# Reading a nanobody interface on the nitrate reductase molybdenum cofactor assembly chaperone from Vulcanisaeta

Target sequence, numbered from its first residue: MNRQSILELIADLLEYPTAKLISDLKLMSVNDGYGIGEIEIFIREVLSRDLYYLQEIYVETFDMSSKTNLYLSYHVYGDRSKRGLFLASLMELYNKYGFNYNRNELPDYIPTILRFIAKCNNKCIKDTQFKHLISVLSDAIDKIRKNMPQENPYIHLLNAVKIMLSEIER

Starting nanobody, numbered sequentially in the same way: QVQLQESGGGLVQPGGSLRLSCAASGSIGSYYFLGWYRQPPGKQREWVATISIFDRTKYADSVKGRFAISRDNAKNTVYLQMNDLKPEDTAVYYCNAYRLDRESWGQGTQVTVSS

Backbone model:
């Protein structure tokens, strides 16, 4: 599985879980041979539990906690004006590379960012704005993981993001 | 939504082989399932083969051991290798791509197995 496919799958898994997603995960027959060990651990844990349990954990982790929410700028910028400037620059970066995203979400929603990174070509990867985004995302993921219990299954998706970001930075 | 275009169909004698290709307009690596379906003359469309995002393959009983589905993510292409073809394999063959609630179908390619 290539980088684009891995990042897009992580982005799907970091969204609110649905019965349709769980059914699809079961039919995929996840395999440890693809070098995505953290994602495999997540899927196996999710499939060992009912959907209600996973939805409750998701809401508690990402919707009800300011320390672990999935909005990048919240974790990195304390100043409201600096957050606004970052969001504007991120929208400019998306537009520069023709990236279309769900405009009902703020542009710094981490699943959206992961989908942008997944579609980034060789020109985009060398862009200094892109390199800055990777650095800011890496810092945000570290802060989110710091505030997340190790038994929370979503820690494995955040670990997978860090692995993918380190590969991109090389 | 990816757009899909099948090719490689044609007329073949019983016992022969064909390889169908399905070219995608974009990346196929992120799709949870890629598959082949067929519609025999006067019959409903039926499932033939599926390959998952983790490269797990499944086949209809009627084609097991004769057909092989594969994909090449670098070329954005799905393949169906069809061996030991029989008259009952005559159909329009459709490529399919599925991710969550999004599904794309090709326009189909005709396969005719006849003496």
């Amino acid at each position: 599985m290539n980088r684009q496919s891995i990042l897009e799958l992580i982005a799907d898994l970091l969204e609110y879980p649905t019965a349709k997603l769980i059914s699809d995960l079961k039919l995929m027959s996840v395999n440890d041979g693809y070098g995505i060990g953290e994602i495999e651990i997540f899927i196996r844990e999710v499939l060992s539990r009912d959907l209600y349990y996973l939805q409750e954990i998701y809401v508690e982790t990402f919707d009800m906690s300011s320390k672990t929410n999935l909005y990048l700028s919240y974790h990195v910028y304390g100043d409201r004006s600096k957050r606004g400037l970052f969001l504007a620059s991120l929208m400019e970066l998306y537009n520069k590379y023709g990236f279309n995203y769900n405009r009902n979400e703020l542009p710094d929603y981490i699943p959206t960012i992961l989908r942008f990174i997944a579609k980034c070509n060789n020109k985009c990867i060398k862009d200094t704005q892109f390199k800055h985004l990777i650095s800011v995302l890496s810092d945000a993921i570290d802060k989110i993981r710091k505030n997340m219990p190790q038994e929370n299954p979503y820690i494995h998706l955040l670990n997978a993001v860090k692995i993918m970001l380190s590969e991109i930075e090389r | 939504q990816v757009q899909l275009q099948e090719s490689g169909g044609g007329l073949v004698q019983p016992g022969g082989s064909l390889r169908l290709s399905c070219a995608a307009s974009g990346s196929i690596g992120s799709y949870y399932f890629l598959g082949w379906y067929r519609q025999p003359p006067g019959k409903q469309r039926e499932w033939v083969a599926t390959i998952s995002i983790f490269d797990r393959t499944k086949y209809a009983d009627s084609v097991k051991g004769r057909f092989a589905i594969s994909r090449d993510n670098a070329k954005n292409t799905v393949y169906l290798q069809m061996n030991d073809l029989k008259p009952e394999d005559t159909a329009v063959y459709y490529c399919n791509a599925y991710r969550l609630d999004r599904e794309s179908w090709g326009q189909g390619t005709q396969v005719t197995v006849s003496s």

Every statement about binding here comes from a computer model; none has been measured.

## The front of CDR1

The first round makes two changes to the starting design, the first reference: asparagine in place of Ser27 and arginine in place of Ser30. Ser27 only grazes the target's Gln4, while Ser30 hydrogen-bonds to the target's Glu8 and rests against it. The pair is predicted to strengthen binding, and both changes carry forward. Asn27 makes light contact with target Asn2, Gln4 and Ser5. Arg30 forms a salt bridge with target Glu8, though the binder's Arg99 gives up its own bridge to that residue. The likely gain is a positive side chain facing an acidic one.

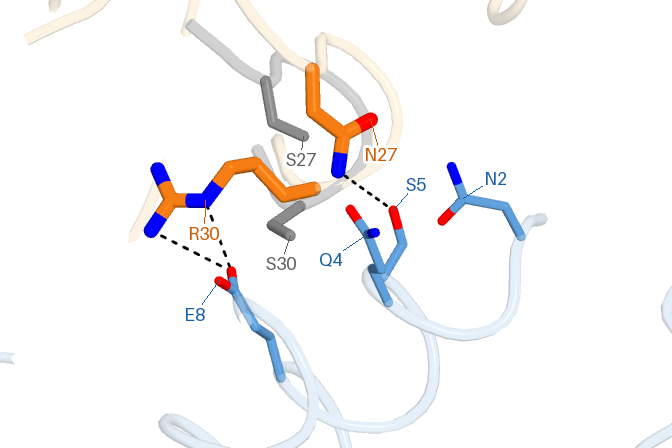
Arginine in place of Ser30 and asparagine in place of Ser27, with the old side chains gray, the new ones orange and target residues Asn2, Gln4, Ser5 and Glu8 blue. The close-ups each come from a single predicted structure, whose polar contacts are dashed; the text counts only contacts that most of the models share.

## From CDR1 to the CDR2 tip

The next round puts asparagine in place of Arg30, phenylalanine in place of Ile53 and methionine in place of Phe54. In the reference, Arg30 bridges to target Glu8, Ile53 covers target Met1 and Met28, and Phe54 lies against target Met1, Met28, Val30 and Ile43. Predicted affinity falls sharply, so the reference stands. The model finds no reliable placement for the variant, leaving no new contacts to read. One plausible factor is that asparagine has no charge to offer Glu8.

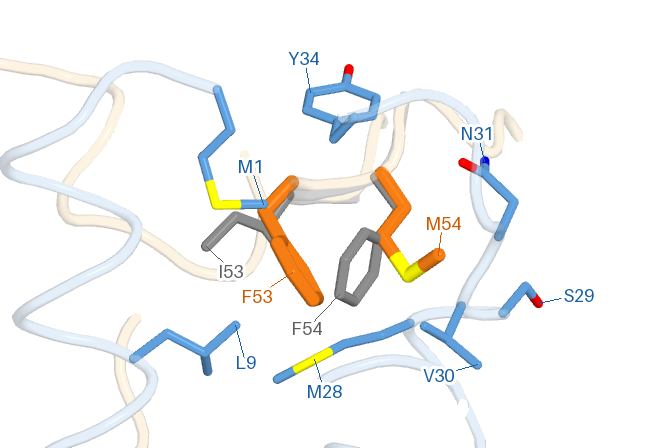
Methionine in place of Phe54 and phenylalanine in place of Ile53, laid onto the earlier design's pose, near target Met1, Leu9, Met28, Ser29, Val30, Asn31 and Tyr34.

Three neighbors in CDR2 change next: leucine in place of Phe54, glutamine in place of Asp55 and tyrosine in place of Arg56. Phe54 has the broad hydrophobic contact just described, and Asp55 brushes target Tyr34. Arg56 hydrogen-bonds to the backbone of target Ser29 and packs against Ser29 and Asn31. The trio is far inferior by the score and is dropped. The binder shifts: Leu54 now meets target Leu9, Met28 and Tyr34, but Gln55 and Tyr56 hold nothing steadily. Ser52 also loses its hydrogen bond to the backbone of target Met28, Ile53 its contact with Met1, and Leu100 its contact with Asp12. Leucine is smaller than phenylalanine and has no ring, which may contribute.

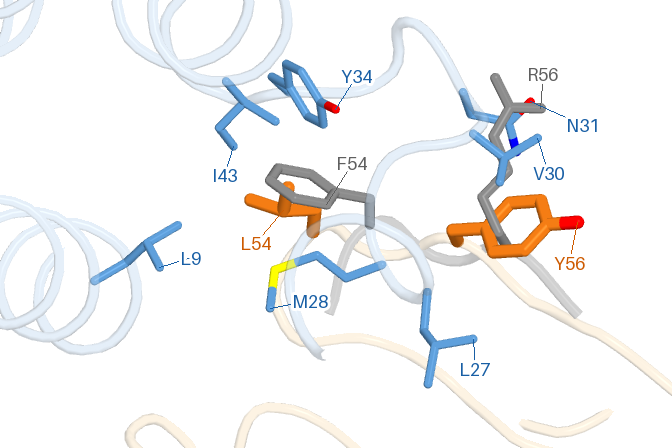
Leucine in place of Phe54 and tyrosine in place of Arg56, near target Leu9, Leu27, Met28, Val30, Asn31, Tyr34 and Ile43.

## Tyrosines and charges across the loops

This round places leucine at Tyr32 and Asp55, and phenylalanine at Tyr98. Tyr32 hydrogen-bonds to target Asp12 and packs on Asp24 and Met28; Tyr98 hydrogen-bonds to and packs on target Lys20 and Asp24. Asp55 touches target Tyr34 only lightly. Together the changes are predicted to impair binding severely, and the reference is kept. No trustworthy pose emerges. Both tyrosines lose the hydroxyl, a polar group well suited to charged neighbors, and that is a reasonable suspect.

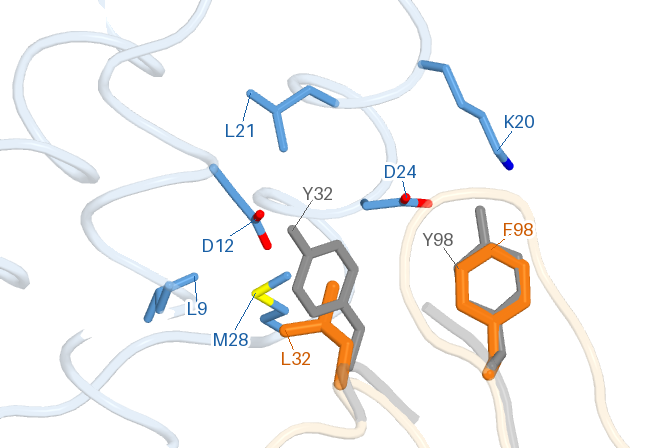
Leucine in place of Tyr32 and phenylalanine in place of Tyr98, laid onto the earlier design's pose, near target Leu9, Asp12, Lys20, Leu21, Asp24 and Met28.

Now serine replaces Gly29, aspartate replaces Arg30 and glutamine replaces Arg56. Gly29 uses its backbone to hydrogen-bond to target Ser5, Arg30 pairs with target Glu8, and Arg56 holds the backbone of target Ser29. The combination is predicted to be very harmful and goes no further. Its placement is too uncertain to describe. Aspartate would bring a negative charge toward Glu8, where repulsion is the probable cost.

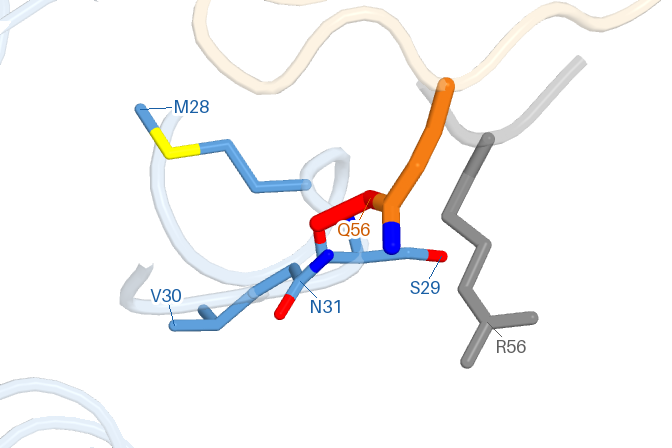
Glutamine in place of Arg56, near target Met28, Ser29, Val30 and Asn31.

The following round combines leucine in place of Phe54, threonine in place of Arg56 and phenylalanine in place of Lys58. The first two positions cover the target's hydrophobic patch and the Ser29 backbone respectively; Lys58 merely skims target Leu27. By the score the variant is much worse, and the reference remains. Again the model offers no dependable pose. Threonine is far shorter than arginine and uncharged, so it probably cannot span the same contacts.

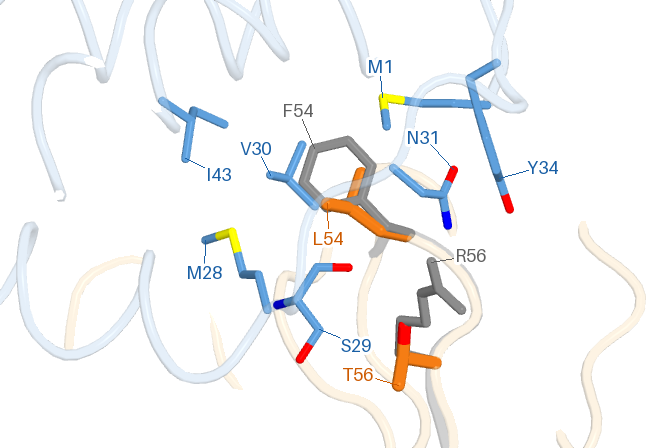
Leucine in place of Phe54 and threonine in place of Arg56, laid onto the earlier design's pose, near target Met1, Met28, Ser29, Val30, Asn31, Tyr34 and Ile43.

A smaller combination follows: leucine in place of Ile53 and tyrosine in place of Arg56. Ile53 packs on target Met1 and Met28, while Arg56 keeps its grip on Ser29 and Asn31. Predicted affinity drops steeply, and neither change is retained. With no confident placement, the contacts cannot say which one matters more. Leucine closely matches isoleucine in size and greasiness, so the swap of a flexible charged chain for a bulky ring is the more obvious disturbance.

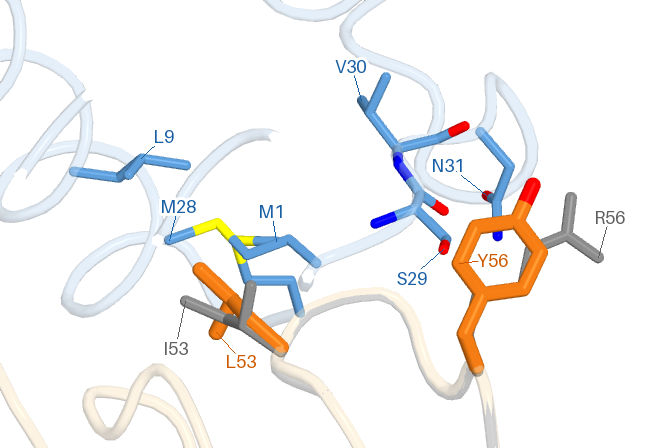
Tyrosine in place of Arg56 and leucine in place of Ile53, laid onto the earlier design's pose, near target Met1, Leu9, Met28, Ser29, Val30 and Asn31.

Next come isoleucine in place of Arg30, glycine in place of Phe33 and leucine in place of Phe54. Arg30 pairs with target Glu8, Phe33 packs on target Asp24, Leu27 and Met28, and Phe54 covers Met1, Met28, Val30 and Ile43. The set is predicted to weaken binding greatly, leaving the reference unchanged. No pose is clear enough to interpret. Glycine has no side chain to fill Phe33's place, which likely accounts for part of the loss.

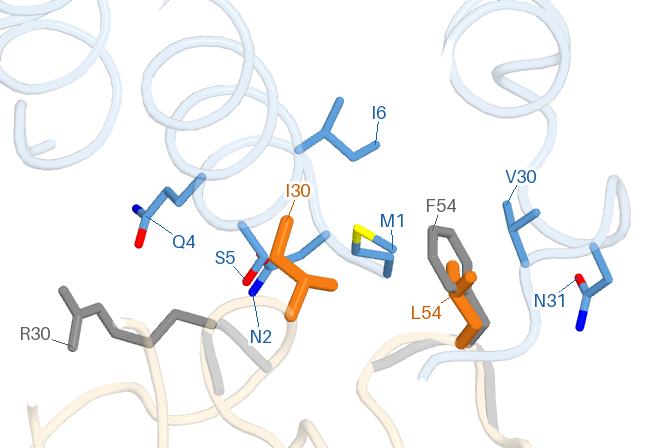
Leucine in place of Phe54 and isoleucine in place of Arg30, laid onto the earlier design's pose, near target Met1, Asn2, Gln4, Ser5, Ile6, Val30 and Asn31.

## CDR1, the CDR2 edge and position 98

Here alanine replaces Gly29, glutamine replaces Lys58 and arginine replaces Tyr98. Gly29 offers its backbone hydrogen bond to target Ser5, Lys58 grazes target Leu27, and Tyr98 contacts target Lys20 and Asp24. The trio is superior by the score and becomes the new reference. The binder settles differently: Ala29 keeps the backbone bond and adds packing on target Gln4, Gln58 lightly touches Ser29, and Arg98 has no steady partner. Elsewhere, Asn27 gains a hydrogen bond to target Glu8 and Tyr32 reaches Leu9, while Ser52 loses its contacts with Met28 and Ile53 leaves Met1. Alanine's small methyl group may help by adding contact, but the three changes cannot be separated.

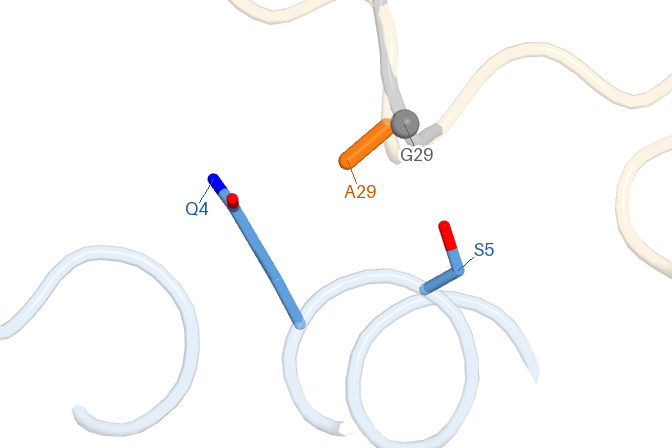
Alanine in place of Gly29, with the old binder laid onto the new pose, near target Gln4 and Ser5.

Against this new reference, aspartate replaces Arg30 and leucine replaces Ile53. Arg30 bridges to target Glu8 but sits near the like-charged Arg115; Ile53 now packs on target Ser5, Leu9 and Met28. The pair is predicted to weaken binding, plainly though less drastically than many earlier sets, and is set aside. Asp30 lies close to Glu8, and Leu53 packs on Met1 and Met28. Arg99 regains a salt bridge with Glu8, but Asn27 loses its hydrogen bond there and Ala29 its packing on Gln4. Negative charge beside negative charge is the likeliest liability.

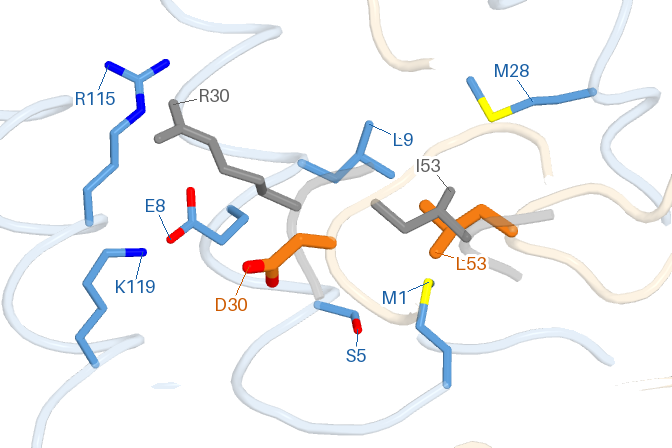
Leucine in place of Ile53 and aspartate in place of Arg30, near target Met1, Ser5, Glu8, Leu9, Met28, Arg115 and Lys119.

## The CDR3 tip

This round brings alanine in place of Ile53 and isoleucine in place of both Arg99 and Leu100. Ile53 packs on target Ser5, Leu9 and Met28. Arg99 forms a salt bridge with target Asp12, and Leu100 packs on target Lys20 and Leu21 while its backbone hydrogen-bonds to Asp24. The result is far inferior by the score, and the reference holds. The model cannot place the variant reliably. Isoleucine cannot form Arg99's salt bridge, a probable contributor alongside the trimmed Ile53.

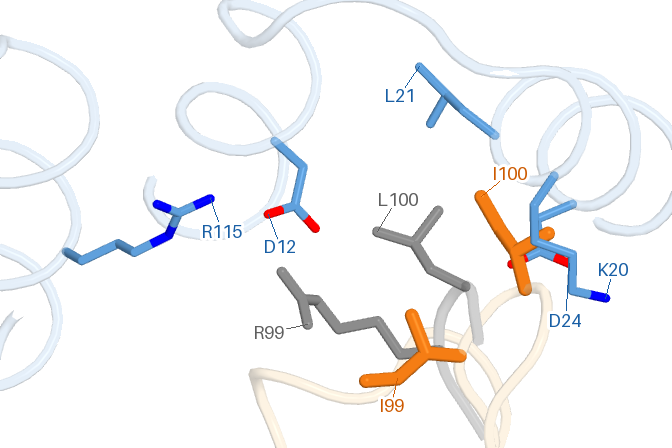
Isoleucine in place of Leu100 and of Arg99, laid onto the earlier design's pose, near target Asp12, Lys20, Leu21, Asp24 and Arg115.

## The CDR2 tip and Tyr32

Serine now replaces Phe54 and lysine replaces Arg56. Phe54 packs on target Met1, Leu9, Met28 and Ile43; Arg56, since the shift, only skims target Ser29, Asp32 and Gly33. The two changes are predicted to be strongly harmful and are not kept. Ser54 just grazes target Asn31, and Lys56 packs on that same residue. Serine is small and polar, a poor substitute for an aromatic ring over hydrophobic side chains.

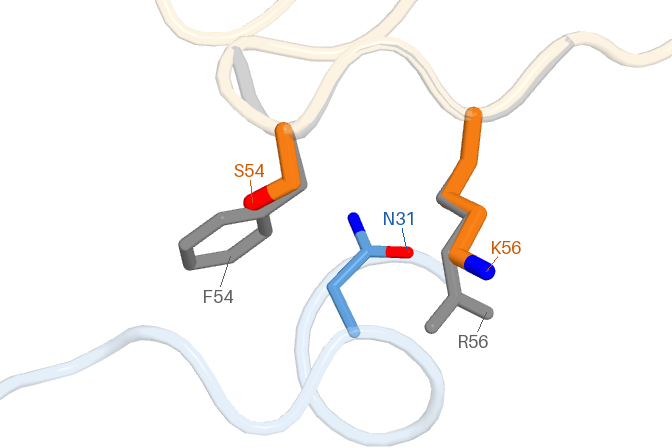
Serine in place of Phe54 and lysine in place of Arg56, with the old binder laid onto the new pose, near target Asn31.

Proline in place of Tyr32 comes next, with methionine in place of Phe54. Tyr32 packs on target Leu9, Asp12, Leu21, Asp24 and Met28 and hydrogen-bonds to Asp12; Phe54 has the contacts given above. Predicted affinity falls heavily, so the reference is unaltered. The pose is unresolved. Proline lacks both the ring and the hydroxyl of tyrosine, which probably hurts.

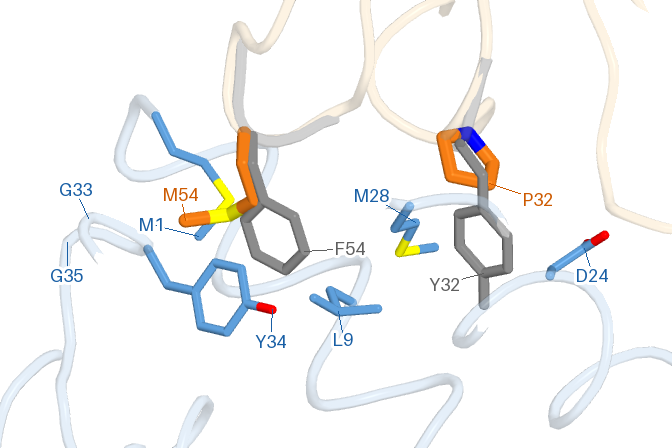
Methionine in place of Phe54 and proline in place of Tyr32, laid onto the earlier design's pose, near target Met1, Leu9, Asp24, Met28, Gly33, Tyr34 and Gly35.

Then tryptophan replaces Tyr32 and valine replaces Leu100. Tyr32 has the five-residue contact just listed; Leu100 packs on target Lys20 and Leu21. Binding is predicted to be much impaired, and both changes are discarded. No new contact can be trusted. Tryptophan keeps an aromatic surface but is bulkier and lacks the hydroxyl, a possible reason for the loss.

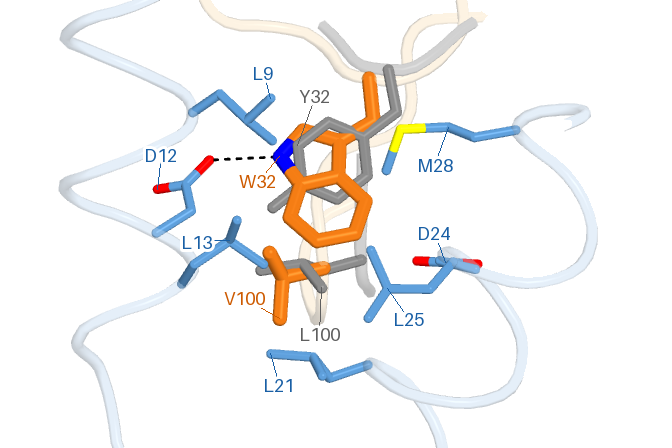
Tryptophan in place of Tyr32 and valine in place of Leu100, near target Leu9, Asp12, Leu13, Leu21, Asp24, Leu25 and Met28.

## Positions 27, 54 and 56

This round sets serine in place of Asn27 and isoleucine in place of both Phe54 and Arg56. Asn27 hydrogen-bonds to target Glu8, Phe54 packs on Met1, Leu9, Met28 and Ile43, and Arg56 makes only light contacts. The combination is predicted to improve binding and is adopted. Ser27 has no steady partner, Ile54 lightly touches target Ile6, Leu9 and Val30, and Ile56 packs on Ser29. The binder's framework Arg71 gains a hydrogen bond to Ser5. These contacts do not fully explain the gain, since Phe54's packing is largely given up.

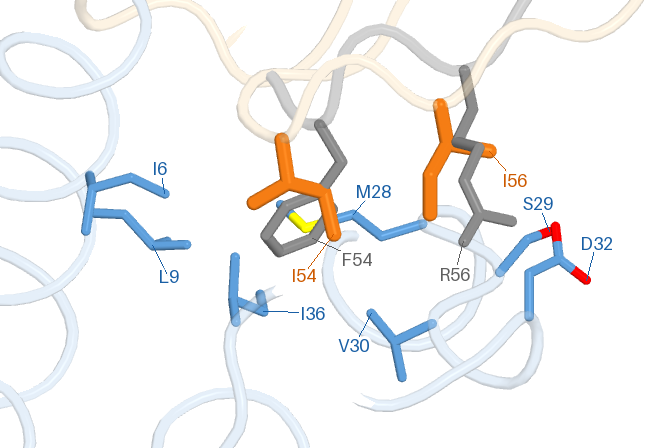
Isoleucine in place of Phe54 and of Arg56, near target Ile6, Leu9, Met28, Ser29, Val30, Asp32 and Ile36.

The last reference is the best design overall, with a large predicted improvement over the start: QVQLQESGGGLVQPGGSLRLSCAASGSIARYYFLGWYRQPPGKQREWVATISIIDITQYADSVKGRFAISRDNAKNTVYLQMNDLKPEDTAVYYCNARRLDRESWGQGTQVTVSS

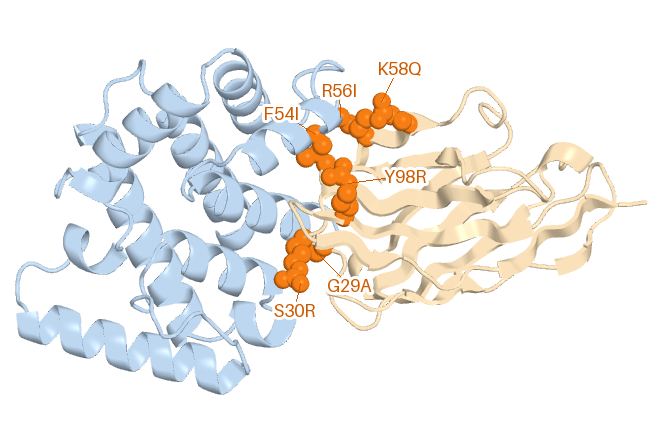
The whole final complex, with the target pale blue, the binder pale orange and the side chains that differ from the start as orange spheres.

## What this target wants from a binder

The predictions favor a binder that matches the target's acidic residues with positive charge and its helical hydrophobic surface with well-fitted side chains. At position 30, arginine suits target Glu8; asparagine, isoleucine and aspartate all appear in losing sets, and an acid there is best avoided. Arg99 pairs with Asp12, and in the final model Arg98 pairs with Asp24.

Tyr32 looks central, joining an aromatic ring to a hydrogen bond with Asp12; leucine, proline and tryptophan all accompany losses. Phe33, Ile53 and Leu100 supply hydrophobic packing, and no replacement tried at them is retained. At position 29, a small alanine is accepted, while serine appears only in a losing set.

CDR2 calls for more caution. At position 54, leucine, methionine and serine accompany losses, yet isoleucine is accepted. At position 56, isoleucine is accepted after tyrosine, glutamine, threonine and lysine are not, so neither arginine nor its charge is essential once the binder has shifted. Because every round combines changes, these are preferences to test singly, not settled rules.